The target was the tellurite resistance protein TerB from Flavobacteriaceae.

Target sequence: MEFEEFVKAAFVKMIYEVIEADGKIHPAEVETLNKLKVKIGFDDAFLERAKLLEYDNALVTLYNLPHEQKKALAEILDEVAISDGAIHKKEMDLIIDTFINIGLGEETE

Starting minibinder sequence: MSEEKKKKIEKLKKKFKKKIKELRKEAEKLPPEEKKKTLAFIKFLKVFVIVLPSPGELKWMPEYAKNNYPEELAKIAIEMYEEVMSN

Structure prediction before any mutation:
Amino acid sequence: MEFEEFVKAAFVKMIYEVIEADGKIHPAEVETLNKLKVKIGFDDAFLERAKLLEYDNALVTLYNLPHEQKKALAEILDEVAISDGAIHKKEMDLIIDTFINIGLGEETE
Amino acid sequence: MSEEKKKKIEKLKKKFKKKIKELRKEAEKLPPEEKKKTLAFIKFLKVFVIVLPSPGELKWMPEYAKNNYPEELAKIAIEMYEEVMSN
């Protein structure tokens, strides 16, 4: 796997984890996922492979990204969080944990 | 986003970064448990500042702050959010 594809897999893994945080993917989240497939450039086969990544391994990959790519992921996850107009505690906790664990708040601009 | 809104957000980011520096100085004077909570809160605030502006407008932020931090700290985050959202 090339570095760019490996990074994309980590992105897709994190998006999926947030979407599935409450145990199911809801219709509004399916629509958001379909938009992200176009925006990021992945298909269902890629998503199924990305799901196989270990969460902690994906975090390590994302921690080492340039700041702008970390920010891009944070913006995507924020967009996912409002997909159905409701915000759930599990999603909020996971989103903040992800932002911190990828080192976003530790970087100097 | 409009040019005028971009300039407002950039001014707010500078203001918020200054506030965060002040909080960090104050945190160094606190007892260990209070310092730990305040430093964790500062990480949270830095994430908020870095992500702005965002497509979701961080609508989850006020409730998260209220539920996870002491009331005095949460009020700071809520004020920052309200400044970002005001016209």

All structures, and all gains, losses and neutral effects reported here, were computed rather than measured.

## Round 1: E57L

Predicted binding by the E57L variant far surpassed that of the starting sequence. Binder E57, in helix 3, had reached target D78 only through a backbone hydrogen bond. Leucine kept that bond and settled against target D78, M92, I95 and F99. The pose shifted, bringing binder F44 and V47 onto target I100 and releasing binder L58 from D78. The gain probably came from replacing a negative charge beside an aspartate with a side chain suited to the adjoining hydrophobic patch. This variant became the parent sequence.

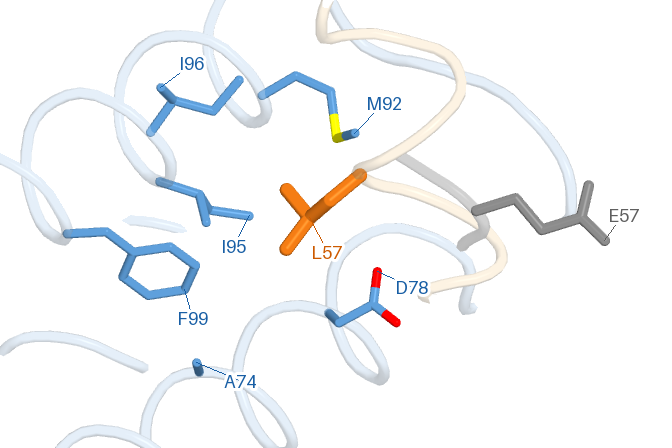
E57L with the old binder overlaid on the new pose, showing the old side chain in gray, the new one in orange and target D78, M92, I95 and F99 among the residues in blue. These views use one predicted model apiece and draw its polar contacts as dashes; the description keeps to bonds found in a majority of the models.

## Round 2: W60L

Predicted affinity for the W60L variant stayed about the same. In helix 3, binder W60 had lain against target I87, K89, M92 and I96 and hydrogen-bonded to D93. In a shifted pose, leucine met target I82, A86 and I87, while binder F44 and V47 picked up target M92 and I96, respectively. This rearrangement may have compensated for the missing ring. The edit was not kept.

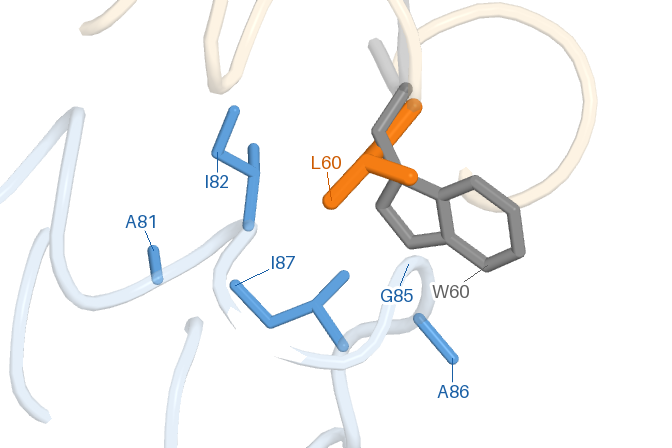
W60L near target I82, A86 and I87, with the old binder overlaid on the new pose.

## Round 3: I50A

For the I50A variant, binding was predicted to improve. Binder I50, in helix 2, had touched target H67, K71 and L104, whereas alanine retained only L104. Nearby, binder K46 gained a salt bridge with target E106. Removing bulk beside two polar residues may have let the helix sit more favorably against that target loop. I50A joined E57L in the parent sequence.

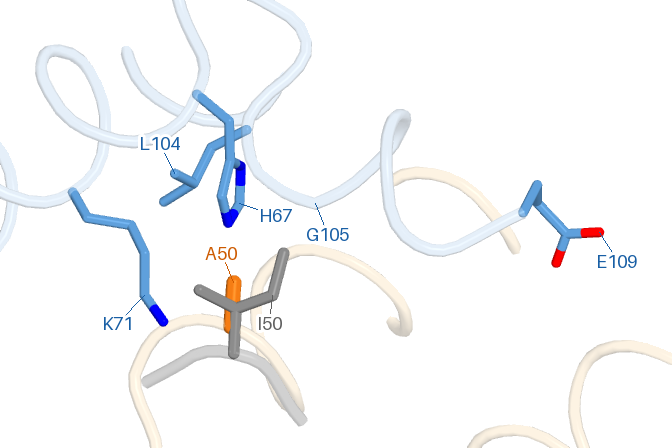
I50A beside target H67, K71 and L104.

## Round 4: L57N

With L57N in place, the modelled binder engaged the target far worse than the parent sequence did. Asparagine preserved the backbone hydrogen bond and contact with target D78 but gave up M92, I95 and F99. Because asparagine is close to leucine in size, the loss suggested that this position needed nonpolar character. Leucine was retained.

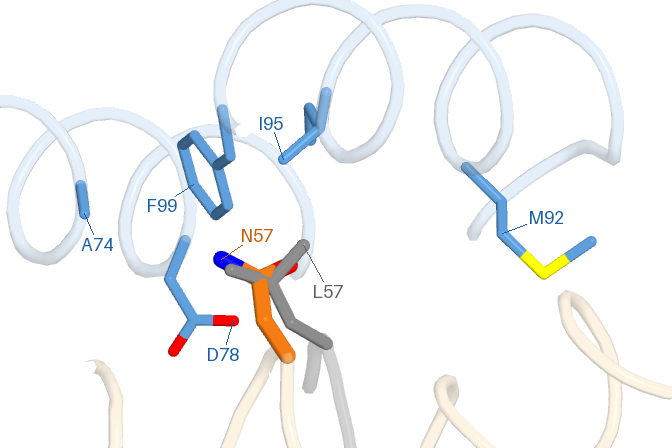
L57N with target D78, M92, I95 and F99.

## Round 5: S54K

Computed binding by the S54K variant resembled that of the parent sequence. Binder S54, in the loop before helix 3, had hydrogen-bonded to target D78. Lysine instead stretched along target A74, E75 and D78 and formed a salt bridge with E75. The lost hydrogen bond and the cost of confining a flexible, charged side chain may have offset these contacts. The edit was not carried forward.

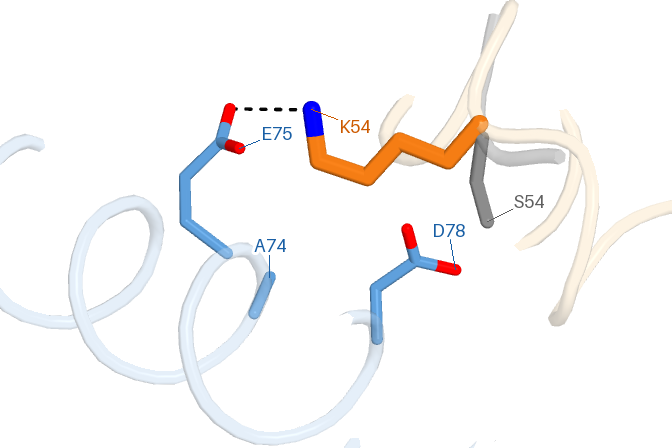
S54K alongside target A74, E75 and D78.

## Round 6: M61L

Predicted affinity for the M61L variant was essentially unchanged. Methionine and leucine at this helix 3 position both rested against target I96, so either hydrophobic side chain appeared adequate. The parent sequence kept M61.

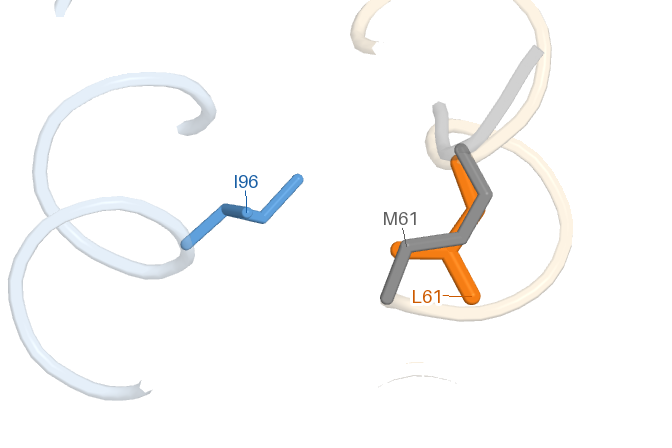
M61L next to target I96.

## Round 7: S54I

For the S54I variant, modelled binding improved. The binder loop traded its serine hydrogen bond to target D78 for contact with A74, E75 and D78. Binder L57 also adjusted, gaining target A74 and I96 while leaving F99. Lysine at position 54 had reached the same residues as isoleucine without benefit, so the advantage may have lain in a compact, uncharged side chain or in the reseating of L57. S54I was added to the parent sequence.

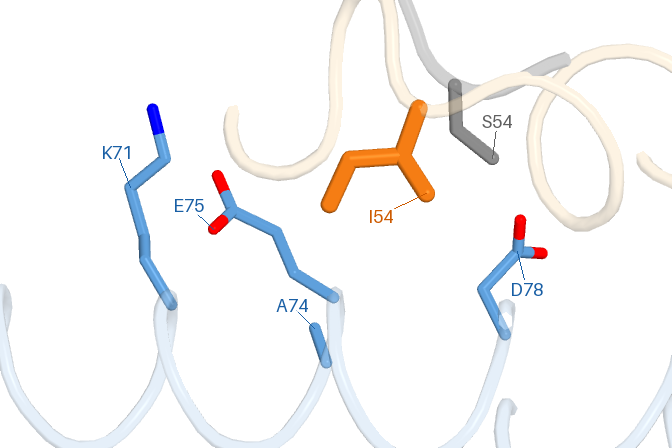
S54I with target K71, A74, E75 and D78.

## Round 8: Y64R

With Y64R in place, the target was predicted to be engaged about as well as by the parent sequence. Binder Y64, in helix 3, had contacted target D93, I96 and I100 and hydrogen-bonded to D97. Arginine kept I96, formed salt bridges with D93 and D97, and hydrogen-bonded to the D93 backbone. However, both this position and binder F44 lost target I100, so charge pairing may merely have balanced lost nonpolar contact. Tyrosine was retained.

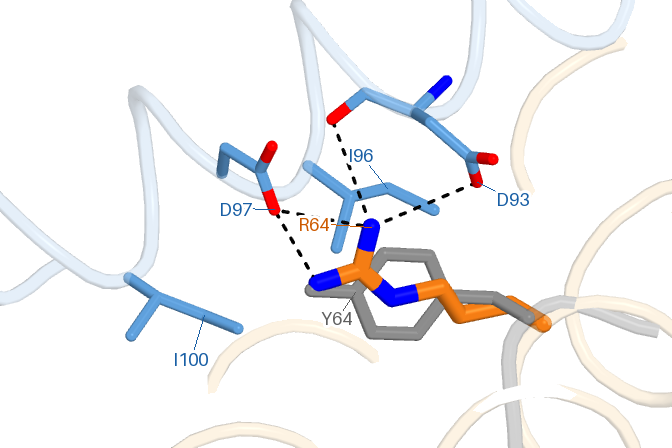
Y64R facing target D93, I96, D97 and I100.

## Round 9: G56R

Predicted binding by the G56R variant trailed that of the parent sequence by a wide margin. Binder G56, near the start of helix 3, had made a backbone hydrogen bond to target D78. Arginine touched target I82 instead, and the backbone bond from binder L57 to D78 disappeared as well. A long side chain probably kept this end of the helix from approaching the aspartate. The edit was discarded.

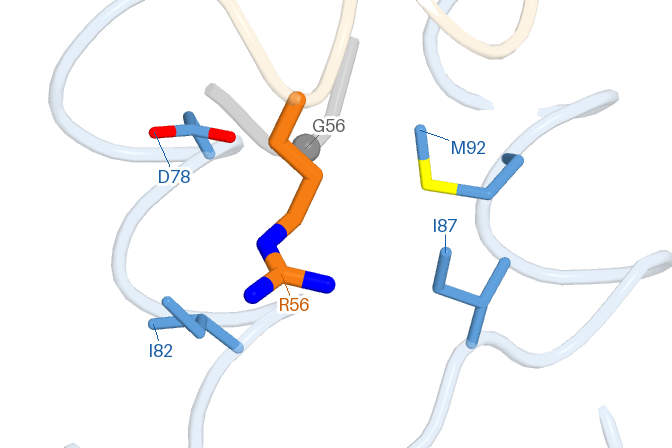
G56R near target D78, I82, I87 and M92.

## Round 10: L57H

Predicted affinity for the L57H variant went down. Histidine kept the backbone bond to target D78 and added hydrogen bonds to D78 and the A74 backbone. It still touched target I95, but exchanged M92 and I96 for L77 and F99. The ring thus occupied the site, although its new bonds apparently did not repay the cost of burying polar atoms there. The parent sequence kept L57.

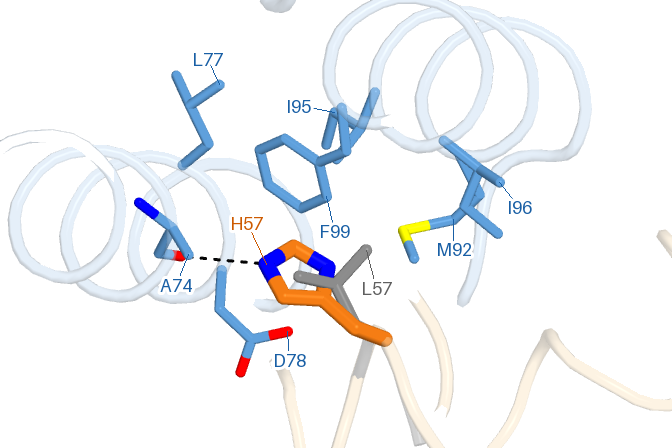
L57H among target A74, L77, D78, I95 and F99.

## Round 11: Y69F

For the Y69F variant, computed binding persisted largely unchanged. Binder Y69, in a loop, had only grazed target I100, and phenylalanine made no consistent contact. Binder K59 also lost target I87. The tyrosine hydroxyl seemed to matter little at this edge of the interface, and the edit was not adopted.

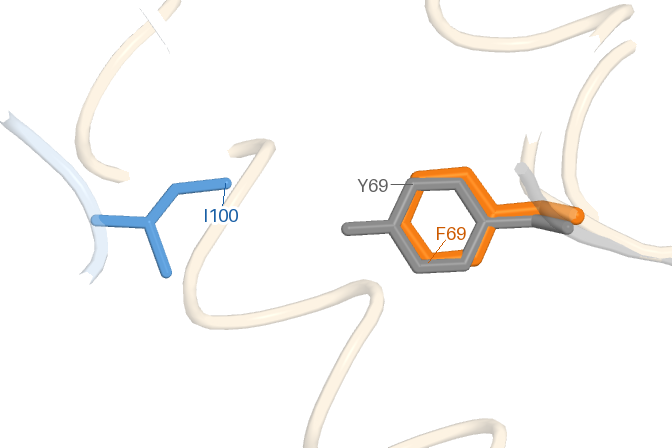
Y69F with target I100.

## Round 12: K46H

With K46H in place, modelled engagement of the target roughly matched that of the parent sequence. Binder K46, in helix 2, had lain along target G105 and E106, forming a salt bridge with the latter. Histidine lost the bridge but kept both contacts and reached target E109. The charge pair therefore appeared replaceable, though lysine stayed in the parent sequence.

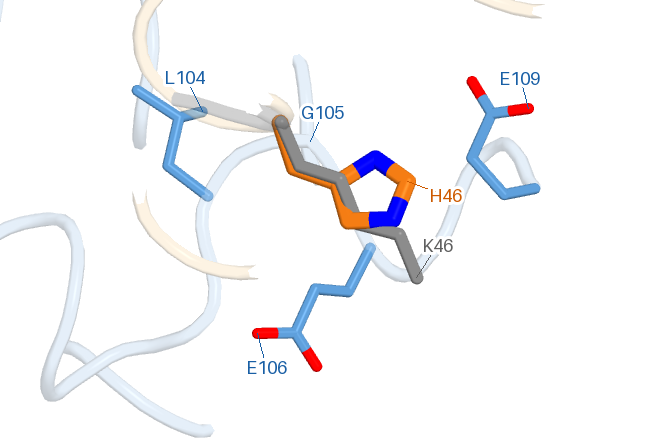
K46H beside target G105, E106 and E109.

## Round 13: I54W

Computed binding by the I54W variant trailed that of the parent sequence. Tryptophan covered target A74, E75 and D78, as isoleucine had, and extended to K71. Meanwhile, binder L57 lost target M92, I95 and I96 and regained F99. The bulky ring in the loop may have levered the leucine out of its preferred seat. Isoleucine was retained.

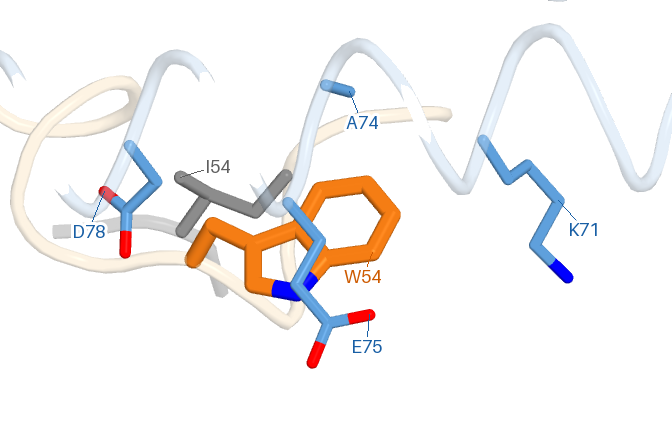
I54W alongside target K71, A74, E75 and D78.

## Round 14: V51I

Predicted affinity for the V51I variant remained about level. Binder V51, in helix 2, had made only glancing contact with target A74 and L104, and isoleucine did the same. The extra carbon apparently filled no useful space, and the edit was set aside.

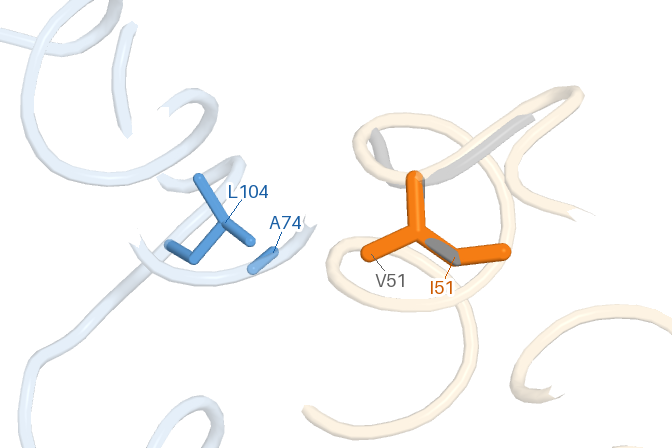
V51I near target A74 and L104.

## Round 15: L57Q

For the L57Q variant, binding was predicted to deteriorate sharply. Binder L57 had nestled among target A74, D78, M92, I95 and I96. Glutamine held no stable contact, not even the backbone bond to D78. Binder V47 also left target L104, and the salt bridge from binder K46 moved from target E106 to E109. As with asparagine, a polar amide seemed poorly matched to the hydrophobic patch. The edit was dropped.

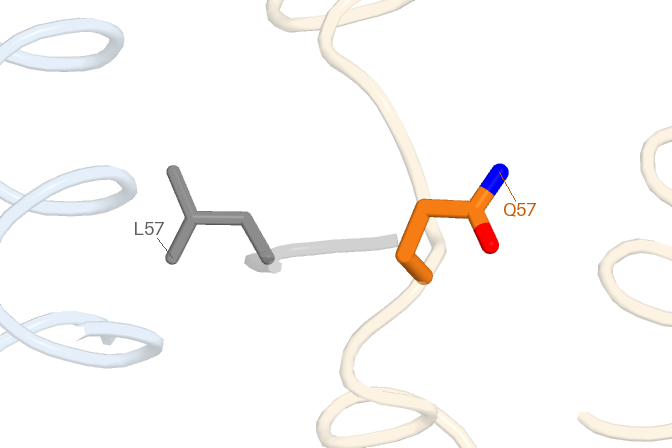
L57Q with the old binder overlaid on the new pose and no target residue close enough to draw.

## Round 16: L57P

With L57P in place, predicted engagement of the target was far worse than for the parent sequence. The pose shifted, and proline touched only target D78, without the backbone hydrogen bond. Binder W60 gained a hydrogen bond to D78, but binder F44 and K46 lost target I100 and E106, respectively. Although nonpolar, proline lacks both a backbone NH and the reach of leucine, which probably explained the decline. The parent sequence was unchanged.

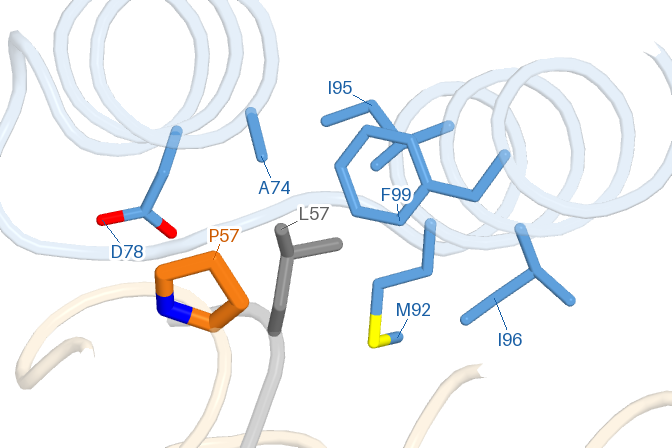
L57P with target A74, D78, M92, I95 and I96.

## Round 17: L57D

Modelled binding by the L57D variant fell far behind that of the parent sequence. Aspartate kept none of the leucine's contacts, and binder F44 and K46 again parted from target I100 and E106. New contacts elsewhere, such as binder W60 with target I96, did not make up the difference. Like the original glutamate, aspartate was probably repelled by target D78 and costly to bury. It was not carried forward.

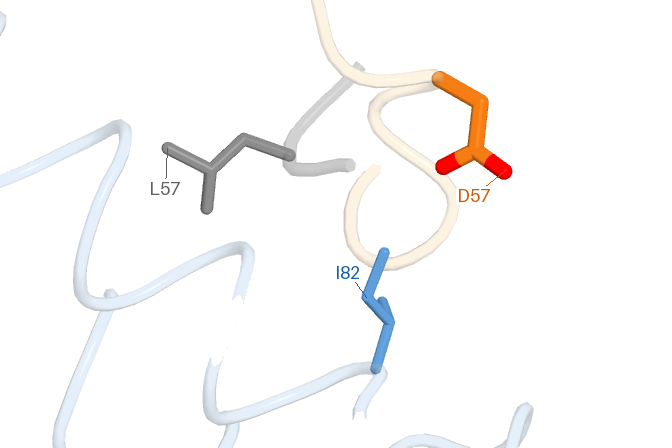
L57D near target I82, with the old binder overlaid on the new pose.

## Round 18: V47D

Predicted affinity for the V47D variant dropped steeply. Binder V47, in helix 2, had sat against target F99, I100 and L104. The variant could not be placed reliably on the target, so its contacts could not be interpreted. A charge facing this hydrophobic cluster was a plausible cause, and valine was retained.

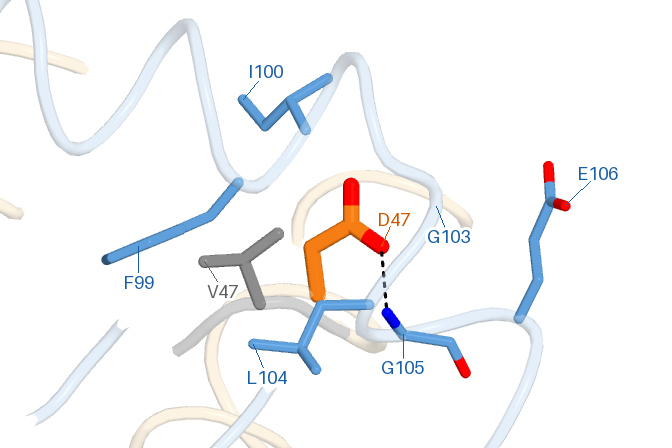
V47D with target F99, I100 and L104.

## Round 19: K13D

For the K13D variant, binding was expected to remain about the same. Binder K13, in helix 1, had placed a positive charge near target K71. Aspartate removed that potential repulsion but formed no lasting contact of its own. Elsewhere, binder W60 gained target I96 and binder K59 lost target I87. The neighboring lysines had probably cost little, perhaps because solvent screened them. The edit was not kept.

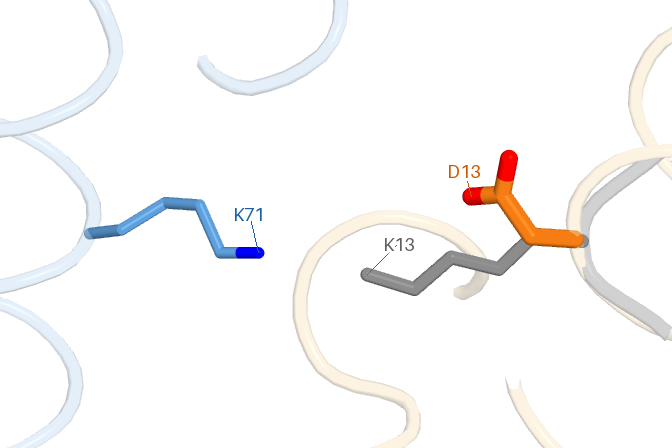
K13D with target K71.

## Overall design

The best design was E57L+I50A+S54I, which had a confidently modelled interface and was predicted to bind far better than the starting sequence.

Final minibinder sequence: MSEEKKKKIEKLKKKFKKKIKELRKEAEKLPPEEKKKTLAFIKFLKVFVAVLPIPGLLKWMPEYAKNNYPEELAKIAIEMYEEVMSN

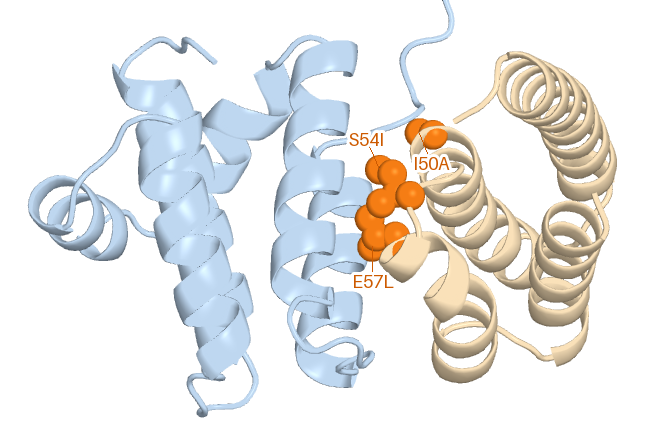
The final complex, with the target in pale blue, the binder in pale orange and the side chains changed by E57L+I50A+S54I as orange spheres.

## What the predictions favored

The predictions favored a binder that covered the hydrophobic surface around target M92, I95, I96, F99, I100 and L104 while offering backbone hydrogen bonds to target D78. Leucine at binder position 57 contributed to both and outperformed every alternative tried. It was best accompanied by glycine at 56, which apparently allowed a close approach to D78, and by nonpolar valine at 47. Size also mattered: alanine was preferred to isoleucine at binder position 50, and isoleucine to serine, lysine or tryptophan at 54.

Binder F44, which was never varied, and K46, W60, M61 and Y64 supplied much of the remaining interface. The latter four each tolerated the one replacement tested, as did peripheral positions 13, 51 and 69. Edits that introduced salt bridges at 54 or 64 brought no predicted benefit.

The changes to avoid in the binder, according to the predictions, were acidic or amide side chains and proline at 57, arginine at 56 and aspartate at 47, followed by the less damaging histidine at 57 and tryptophan at 54.